# Shaping a nanobody against a UxaA family hydrolase

Our target is a UxaA family hydrolase from Variovorax, or possibly one domain of it. The site is a stretch of strands and adjoining loops, where aromatic and proline side chains lie alongside charged ones.

Here is the target: MKRSIRLAAEDNVAIAFEEIVPDDWVECASIALRASSLVPFGHKIALVDIPKGQPVFRYGVPIGFTLSDVPSGAHVHSHNLCTYFLDHQ

And here is our starting binder, a nanobody of 117 residues: QVQLQESGGGLVQPGGSLRLSCAASGSSISRYYVGWYRQAPGKQREPVAISARNGITAYAEPVKGRFTISRDNAQNKVYLQMNSLKPEDTAVYYCWLYNPRTHASSWGQGTQVTVSS

Folding the sequences together gives this model.
Amino acid sequence: MKRSIRLAAEDNVAIAFEEIVPDDWVECASIALRASSLVPFGHKIALVDIPKGQPVFRYGVPIGFTLSDVPSGAHVHSHNLCTYFLDHQ
Amino acid sequence: QVQLQESGGGLVQPGGSLRLSCAASGSSISRYYVGWYRQAPGKQREPVAISARNGITAYAEPVKGRFTISRDNAQNKVYLQMNSLKPEDTAVYYCWLYNPRTHASSWGQGTQVTVSS
Repeated sequence: MKRSIRLAAEDNVAIAFEEIVPDDWVECASIALRASSLVPFGHKIALVDIPKGQPVFRYGVPIGFTLSDVPSGAHVHSHNLCTYFLDHQ
Repeated sequence: QVQLQESGGGLVQPGGSLRLSCAASGSSISRYYVGWYRQAPGKQREPVAISARNGITAYAEPVKGRFTISRDNAQNKVYLQMNSLKPEDTAVYYCWLYNPRTHASSWGQGTQVTVSS
């Protein structure tokens, strides 16, 4: 299985620890999911379905919102994610 | 299940200010990410601001520096302070809660904000 890491328990994305291709099985802690798209090393993969306009959480931080429906196992990147501006940054 | 009711909308001139309130019942908001969305006529509902449970806040670019989200866990309320309002801020504003364990959202019924030139 391909490896990914969830940085915080509340995250709805994981970080790819190797290049993931469509139909790969991806492990994240005790969860296994099937990739639906190419996910480069270090990029985000959706752990659950994320409806359009909903936030993406990484390390417990709402880093942005989806521009379209993102199914579980899909690549999450600039084509479907618009970033927030954090107030304390 | 949580129920949300927004208030504080109205008509305001450009450059003016409004404070929106959202009263929650049925569960403590301390368990949720809280936020505000808006929907202008003929447009899709879009996110405005989020407050994480740990106090981190995040804003969509069009409102950064003008809007401030806050929460009062003790009174179970969420607020949106809107300053320097522009005609393009005209929309129905929705209170939103997100359960990070279930990934489920709850929505209010909305409050109208109109900024007339």

Numbering runs sequentially along each chain, rather than by an antibody scheme. All the structures and binding effects here are computed predictions, not measurements. Each mutant is built on the best design so far, the current lead, and compared with it.

## Tyr33Leu + Tyr59Lys

The Tyr33Leu + Tyr59Lys mutant shows far poorer predicted binding. In the binder's CDR1, Tyr33 packs against target Glu10 and Phe57 and hydrogen bonds to Glu10 and the Gly60 backbone. In CDR2, Tyr59 pairs its backbone with target Phe85 and rests against Asp87. With both rings replaced, the binder cannot be placed reliably, so we cannot say which loss matters. We keep the starting design.

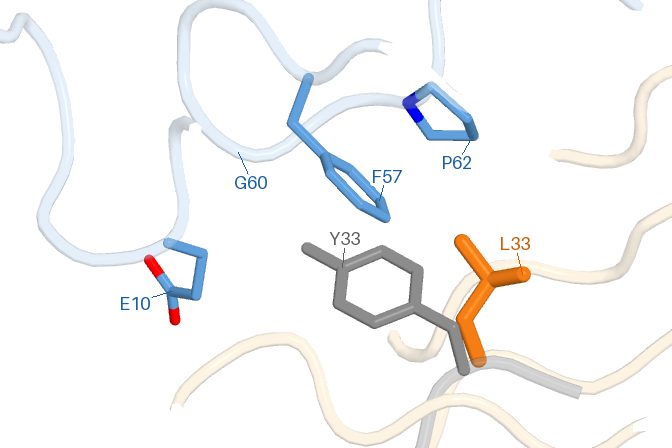
Tyr33Leu, with the old side chain in gray, the new one in orange, and target Glu10, Phe57, Gly60 and Pro62 in blue. Each close-up shows one of several predicted models, with close polar atoms joined by dashes; the text goes by what most predictions agree on, which may be fewer bonds.

## Tyr33His + Pro100Trp

The model suggests that Tyr33His + Pro100Trp leaves affinity higher than before. His33 keeps only the contact with target Phe57. In CDR3, where proline touched target Glu10, tryptophan covers both Ala9 and Glu10. Elsewhere, binder Ile50 and Ala52 gain packing, and binder Asn54 bonds to the target's Gly60 backbone.

The broad indole may cover that loop better, but we cannot divide the credit between the replacements. Both go into the current lead.

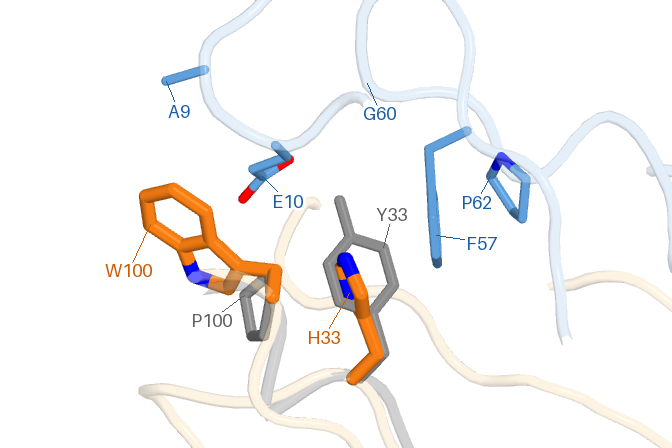
Tyr33His + Pro100Trp, with target Ala9, Glu10, Phe57, Gly60 and Pro62.

## Ala58Asn

When Ala58Asn is introduced into the current lead, predicted binding declines sharply. The methyl group of this CDR2 alanine sits against target Tyr84, and with asparagine no dependable bound arrangement emerges. A larger, polar side chain may simply fit badly beside that ring. Alanine stays.

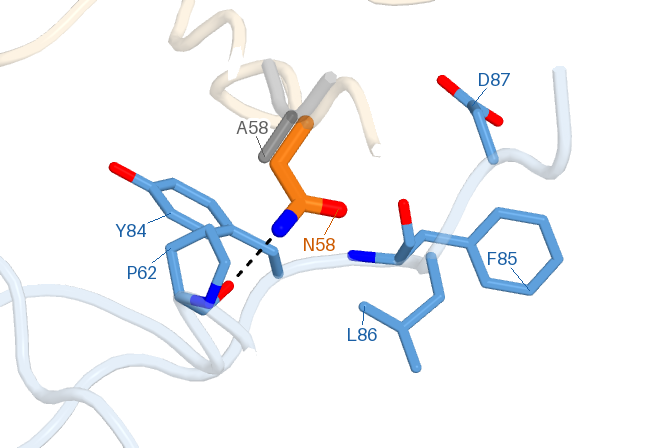
Ala58Asn, near target Pro62, Tyr84, Phe85, Leu86 and Asp87.

## Thr57Arg

For Thr57Arg, the computed verdict is a greatly improved binder. Threonine at this CDR2 position makes a backbone-to-backbone hydrogen bond with target Asp87. Arginine keeps it, lies against the aspartate and adds a salt bridge.

A long, positive side chain suits an acidic partner, and that probably explains the gain, even though binder Ile50 loses touch with target Phe57 and Pro62. We carry Arg57 forward.

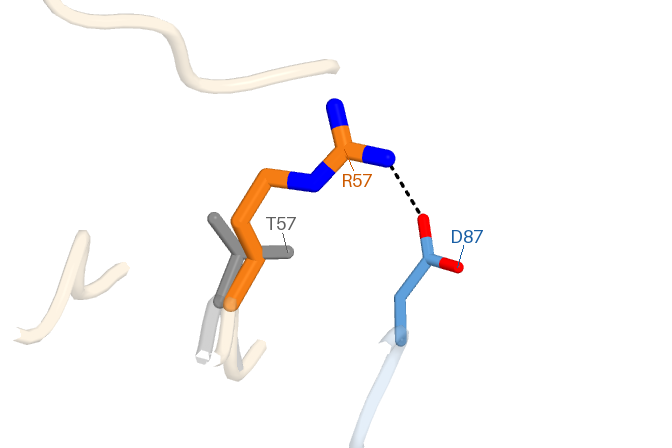
Thr57Arg, beside target Asp87.

## His33Met

The predicted effect of His33Met is strongly unfavorable for binding. Histidine touches target Phe57, while methionine reaches both Phe57 and Glu10. Meanwhile, binder Asn54 loses its bond to target Gly60, and binder Ile56 leaves target Pro62.

The contacts at position 33 do not explain the drop. Perhaps a flat ring supports the neighboring loop better than a flexible chain does. The lead keeps histidine.

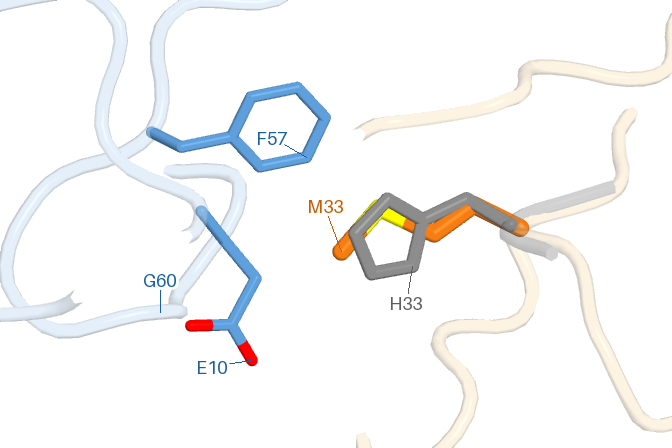
His33Met, with target Glu10, Phe57 and Gly60.

## Ile56Thr + Tyr98Val

The Ile56Thr + Tyr98Val mutant shows much weaker modelled binding. In CDR2, Ile56 lies against target Val61 and Pro62, and threonine retains only Pro62. In CDR3, Tyr98 meets target Phe57, whereas valine finds no lasting partner.

Both replacements remove nonpolar surface, so either could be responsible, and new packing by binder Ile50 and Ala58 does not compensate. We take neither.

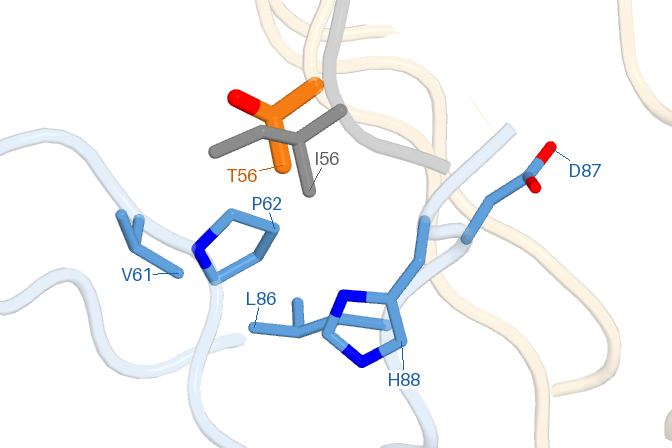
Ile56Thr, among target Val61, Pro62, Leu86, Asp87 and His88.

## Tyr98Trp

The model suggests that Tyr98Trp leaves affinity far lower than before. Both rings pack against target Phe57, so the contacts offer no explanation. The bulkier indole may fit awkwardly, or the tyrosine hydroxyl may matter. Being aromatic is apparently not enough here, and Tyr98 stays.

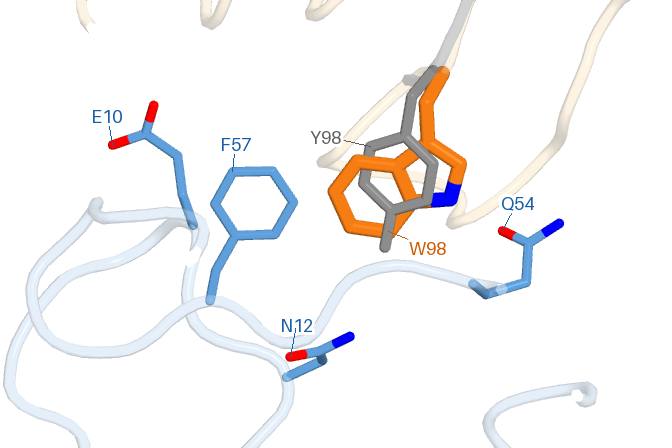
Tyr98Trp, with target Glu10, Asn12, Gln54 and Phe57.

## Tyr59Asn

When Tyr59Asn enters the current lead, predicted binding holds about steady. Asparagine gives up the packing against target Asp87 but keeps the backbone hydrogen bond with Phe85. That bond needs no particular side chain, which may explain the tolerance.

Notice that binder Tyr98 also loses contact with target Phe57 while binder Ile50 gains it, so that contact alone may not account for the value of Tyr98. The lead is unchanged.

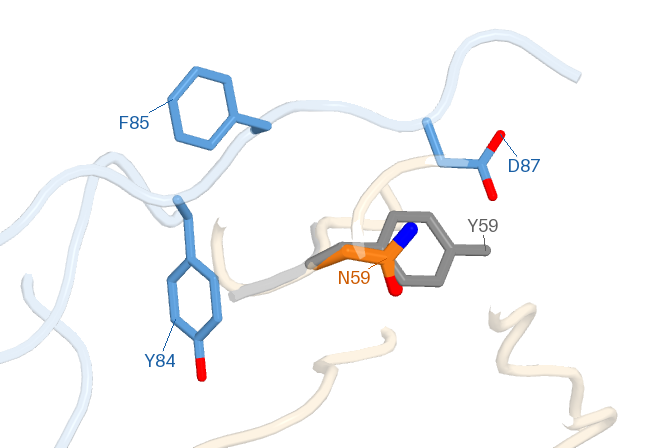
Tyr59Asn, beside target Tyr84, Phe85 and Asp87.

## Ile56Leu + Ala58Ser

For Ile56Leu + Ala58Ser, the predicted verdict is a badly impaired binder. Leucine holds on to target Val61 but loses Pro62, and serine touches target Phe85 where alanine touched Tyr84. Between them, binder Arg57 loses its packing and salt bridge with target Asp87.

These look like modest replacements, yet they may disturb how the arginine is presented. We cannot tell which is responsible, and both are dropped.

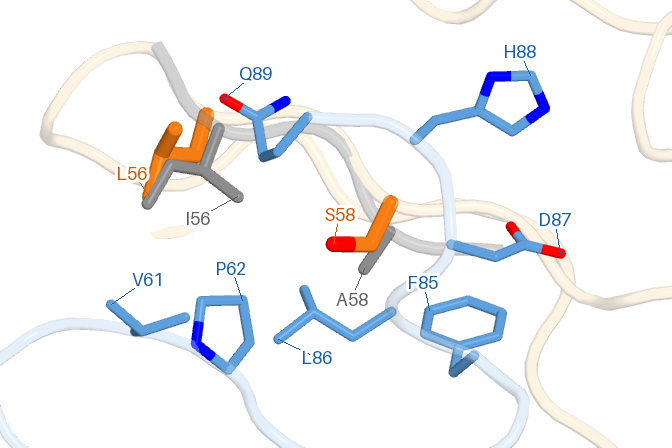
Ile56Leu + Ala58Ser, with target residues including Val61, Pro62, Phe85 and Asp87.

## Arg57Tyr + Tyr98Met

The computed effect of Arg57Tyr + Tyr98Met on binding is highly unfavorable. Tyr57 preserves the backbone bond to target Asp87, but its uncharged ring makes no salt bridge and rests on target Gln89. Met98 contacts target Pro55 in place of Phe57.

Losing the charge pair is a plausible cost, although the change at 98 may contribute too. The lead stands.

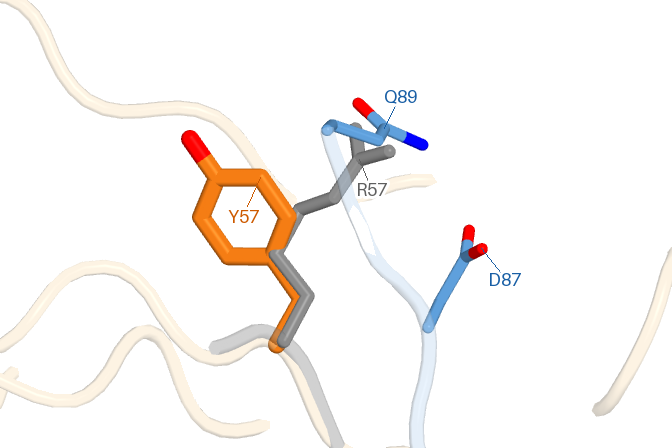
Arg57Tyr, with target Asp87 and Gln89.

## Ile56Ala + Arg57Thr

The Ile56Ala + Arg57Thr mutant shows far poorer computed binding. Alanine loses target Val61 and only grazes Pro62, while threonine keeps just the backbone bond with target Asp87.

We have already seen arginine outperform threonine here, so the reversal probably explains at least part of the loss. Shortening residue 56 may add to it. Neither replacement is kept.

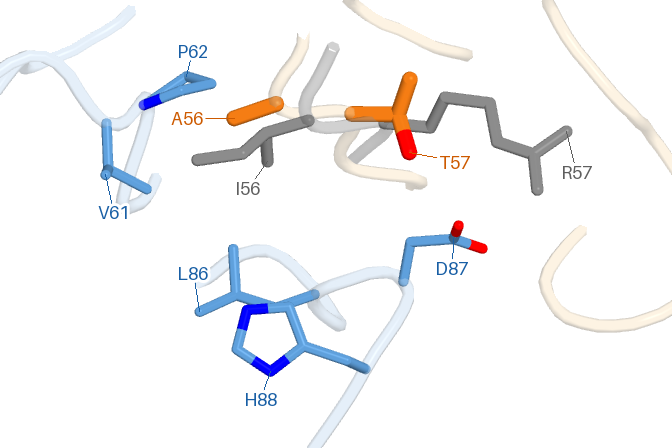
Ile56Ala + Arg57Thr, near target Val61, Pro62, Leu86, Asp87 and His88.

## Asn54Thr + Tyr59Arg

The model suggests that Asn54Thr + Tyr59Arg leaves affinity roughly where it was. In CDR2, Thr54 loses asparagine's hydrogen bond to the target's Gly60 backbone and merely brushes Glu10 and Gly60. Arg59 keeps the backbone pairing with target Phe85 and forms a salt bridge with Asp87.

A gain and a loss may cancel, or both may be minor. Either way, an added salt bridge does not guarantee progress, and we keep the current lead.

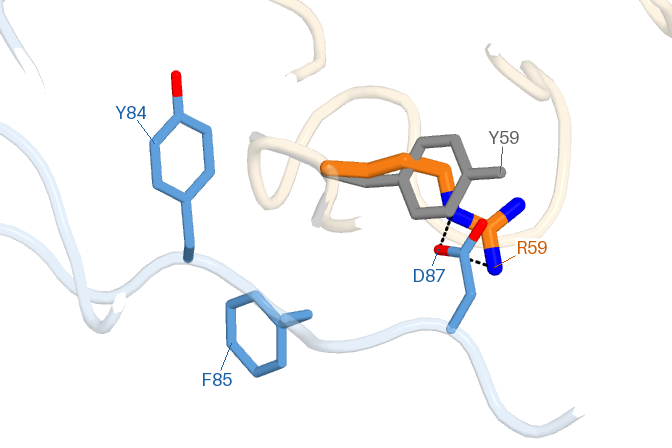
Tyr59Arg, beside target Tyr84, Phe85 and Asp87.

## Ala58Trp + Trp100Tyr

When Ala58Trp + Trp100Tyr is introduced, modelled binding falls steeply. In the lead, Ala58 sits against target Tyr84, and Trp100 covers target Ala9 and Glu10. The mutant yields no trustworthy complex to inspect.

Crowding at 58 would fit what we saw with asparagine, but this pair does not isolate it. We set both replacements aside.

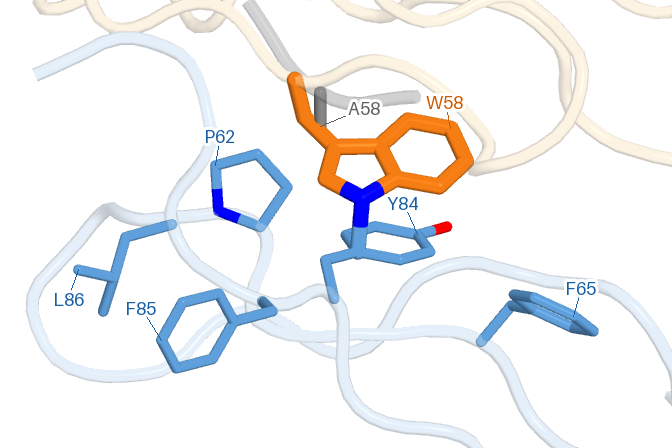
Ala58Trp, among target Pro62, Phe65, Tyr84, Phe85 and Leu86.

## Ser105Thr

For Ser105Thr, the computed verdict is an essentially equivalent binder. This CDR3 serine hydrogen bonds to target Gln54, which threonine hardly reaches despite also carrying a hydroxyl. Binder Pro47 and Ile50 pick up packing elsewhere. The bond may be worth little, or the packing may offset its loss. Serine stays.

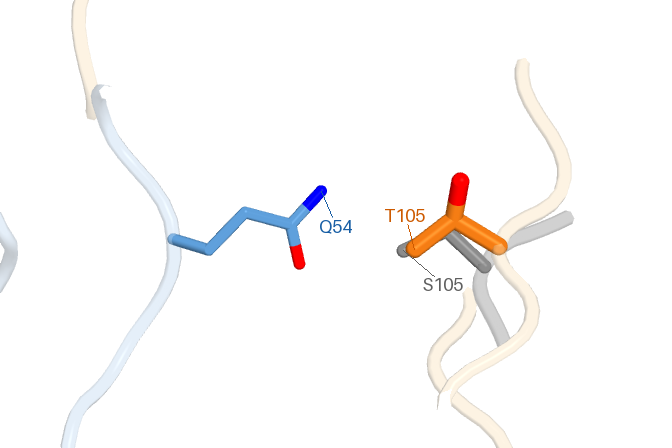
Ser105Thr, next to target Gln54.

## His33Tyr + Arg53His

The predicted effect of His33Tyr + Arg53His is favorable for binding. Restored Tyr33 keeps target Phe57 and regains packing against Glu10 and the hydrogen bond to the Gly60 backbone. In CDR2, His53 exchanges arginine's salt bridge with target Glu10 for a hydrogen bond and packing. Binder Gly55 gains a backbone pairing with target Gln89, and target Pro62 now meets binder Ile50, having lost binder Ala52 and Ile56.

The two rings may fit around target Glu10 more snugly, though neither earns the credit alone. Both join the current lead.

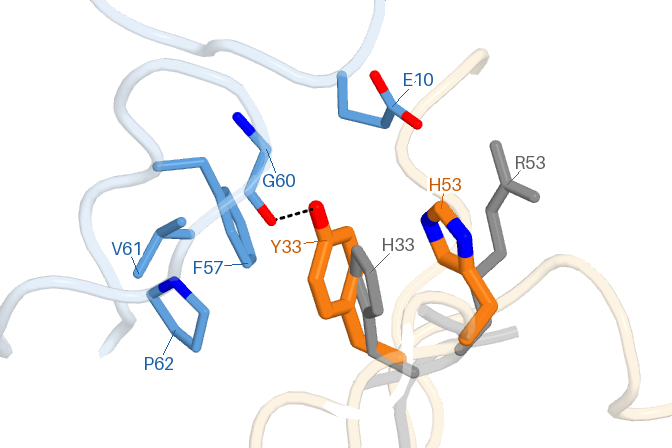
His33Tyr + Arg53His, with target Glu10, Phe57, Gly60, Val61 and Pro62.

## Tyr59Phe + Trp100Tyr

The Tyr59Phe + Trp100Tyr mutant shows practically unchanged predicted binding. Phe59 retains the backbone bond with target Phe85, and Tyr100 covers target Ala9 and Glu10 as tryptophan does.

The hydroxyl at 59 therefore looks dispensable, and a smaller ring at 100 seems adequate. That also points toward Ala58Trp as the trouble in the earlier pair, although the lead was different then. We leave the lead as it is.

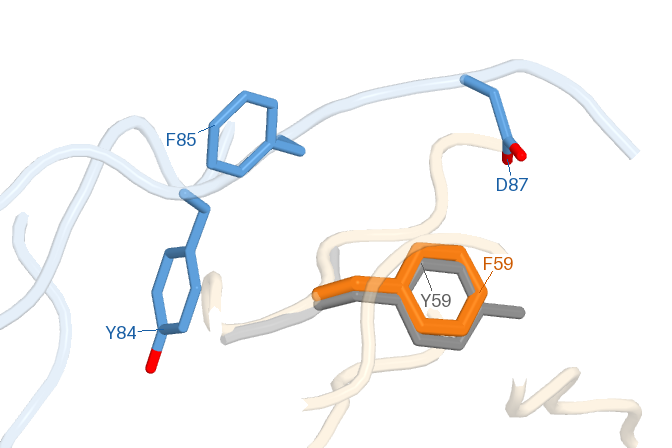
Tyr59Phe, beside target Tyr84, Phe85 and Asp87.

## Arg53His + Thr57Arg + Pro100Trp

Our best design overall differs from the start by Arg53His + Thr57Arg + Pro100Trp, with position 33 back at tyrosine. It is predicted to bind far better than the starting nanobody, and its interface is modelled with confidence.

Here is its sequence: QVQLQESGGGLVQPGGSLRLSCAASGSSISRYYVGWYRQAPGKQREPVAISAHNGIRAYAEPVKGRFTISRDNAQNKVYLQMNSLKPEDTAVYYCWLYNWRTHASSWGQGTQVTVSS

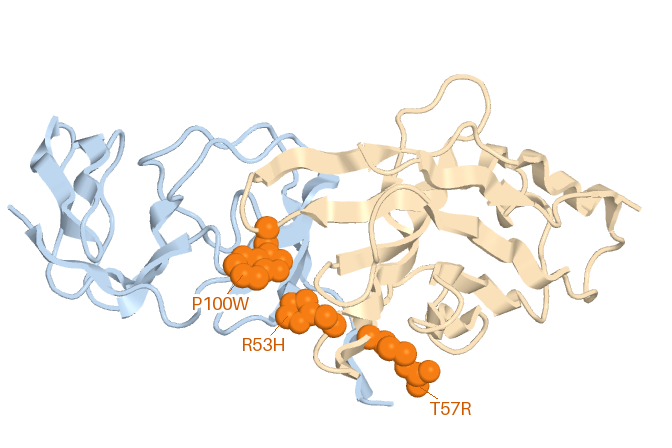
The whole final complex, with the target in pale blue, the binder in pale orange, and the side chains that differ from the start as orange spheres.

So what does this target want? The predictions favor a CDR2 whose backbone, at Gly55, Arg57 and Tyr59, pairs with target Gln89, Asp87 and Phe85. The clearest side-chain preference is arginine at binder position 57, reaching target Asp87, flanked by a nonpolar isoleucine at 56 and a small alanine at 58.

Around target Ala9, Glu10 and Phe57, they favor rings on the binder: tyrosine at 33 together with histidine at 53, tyrosine at 98, and tryptophan or probably tyrosine at 100. Binder positions 59 and 105, and perhaps 54, are more forgiving. Binder Ile50, Trp96 and His103 also contact the target, as do framework residues such as Tyr37, Gln44 and Pro47, but their preferences remain untested.

Finally, the predictions argue against larger or polar side chains at binder position 58, methionine at 33, tryptophan at 98, and giving up the arginine at 57. Replacing Ile56, or putting other nonaromatic residues at 33 or 98, also looks risky, though that evidence comes only from paired replacements.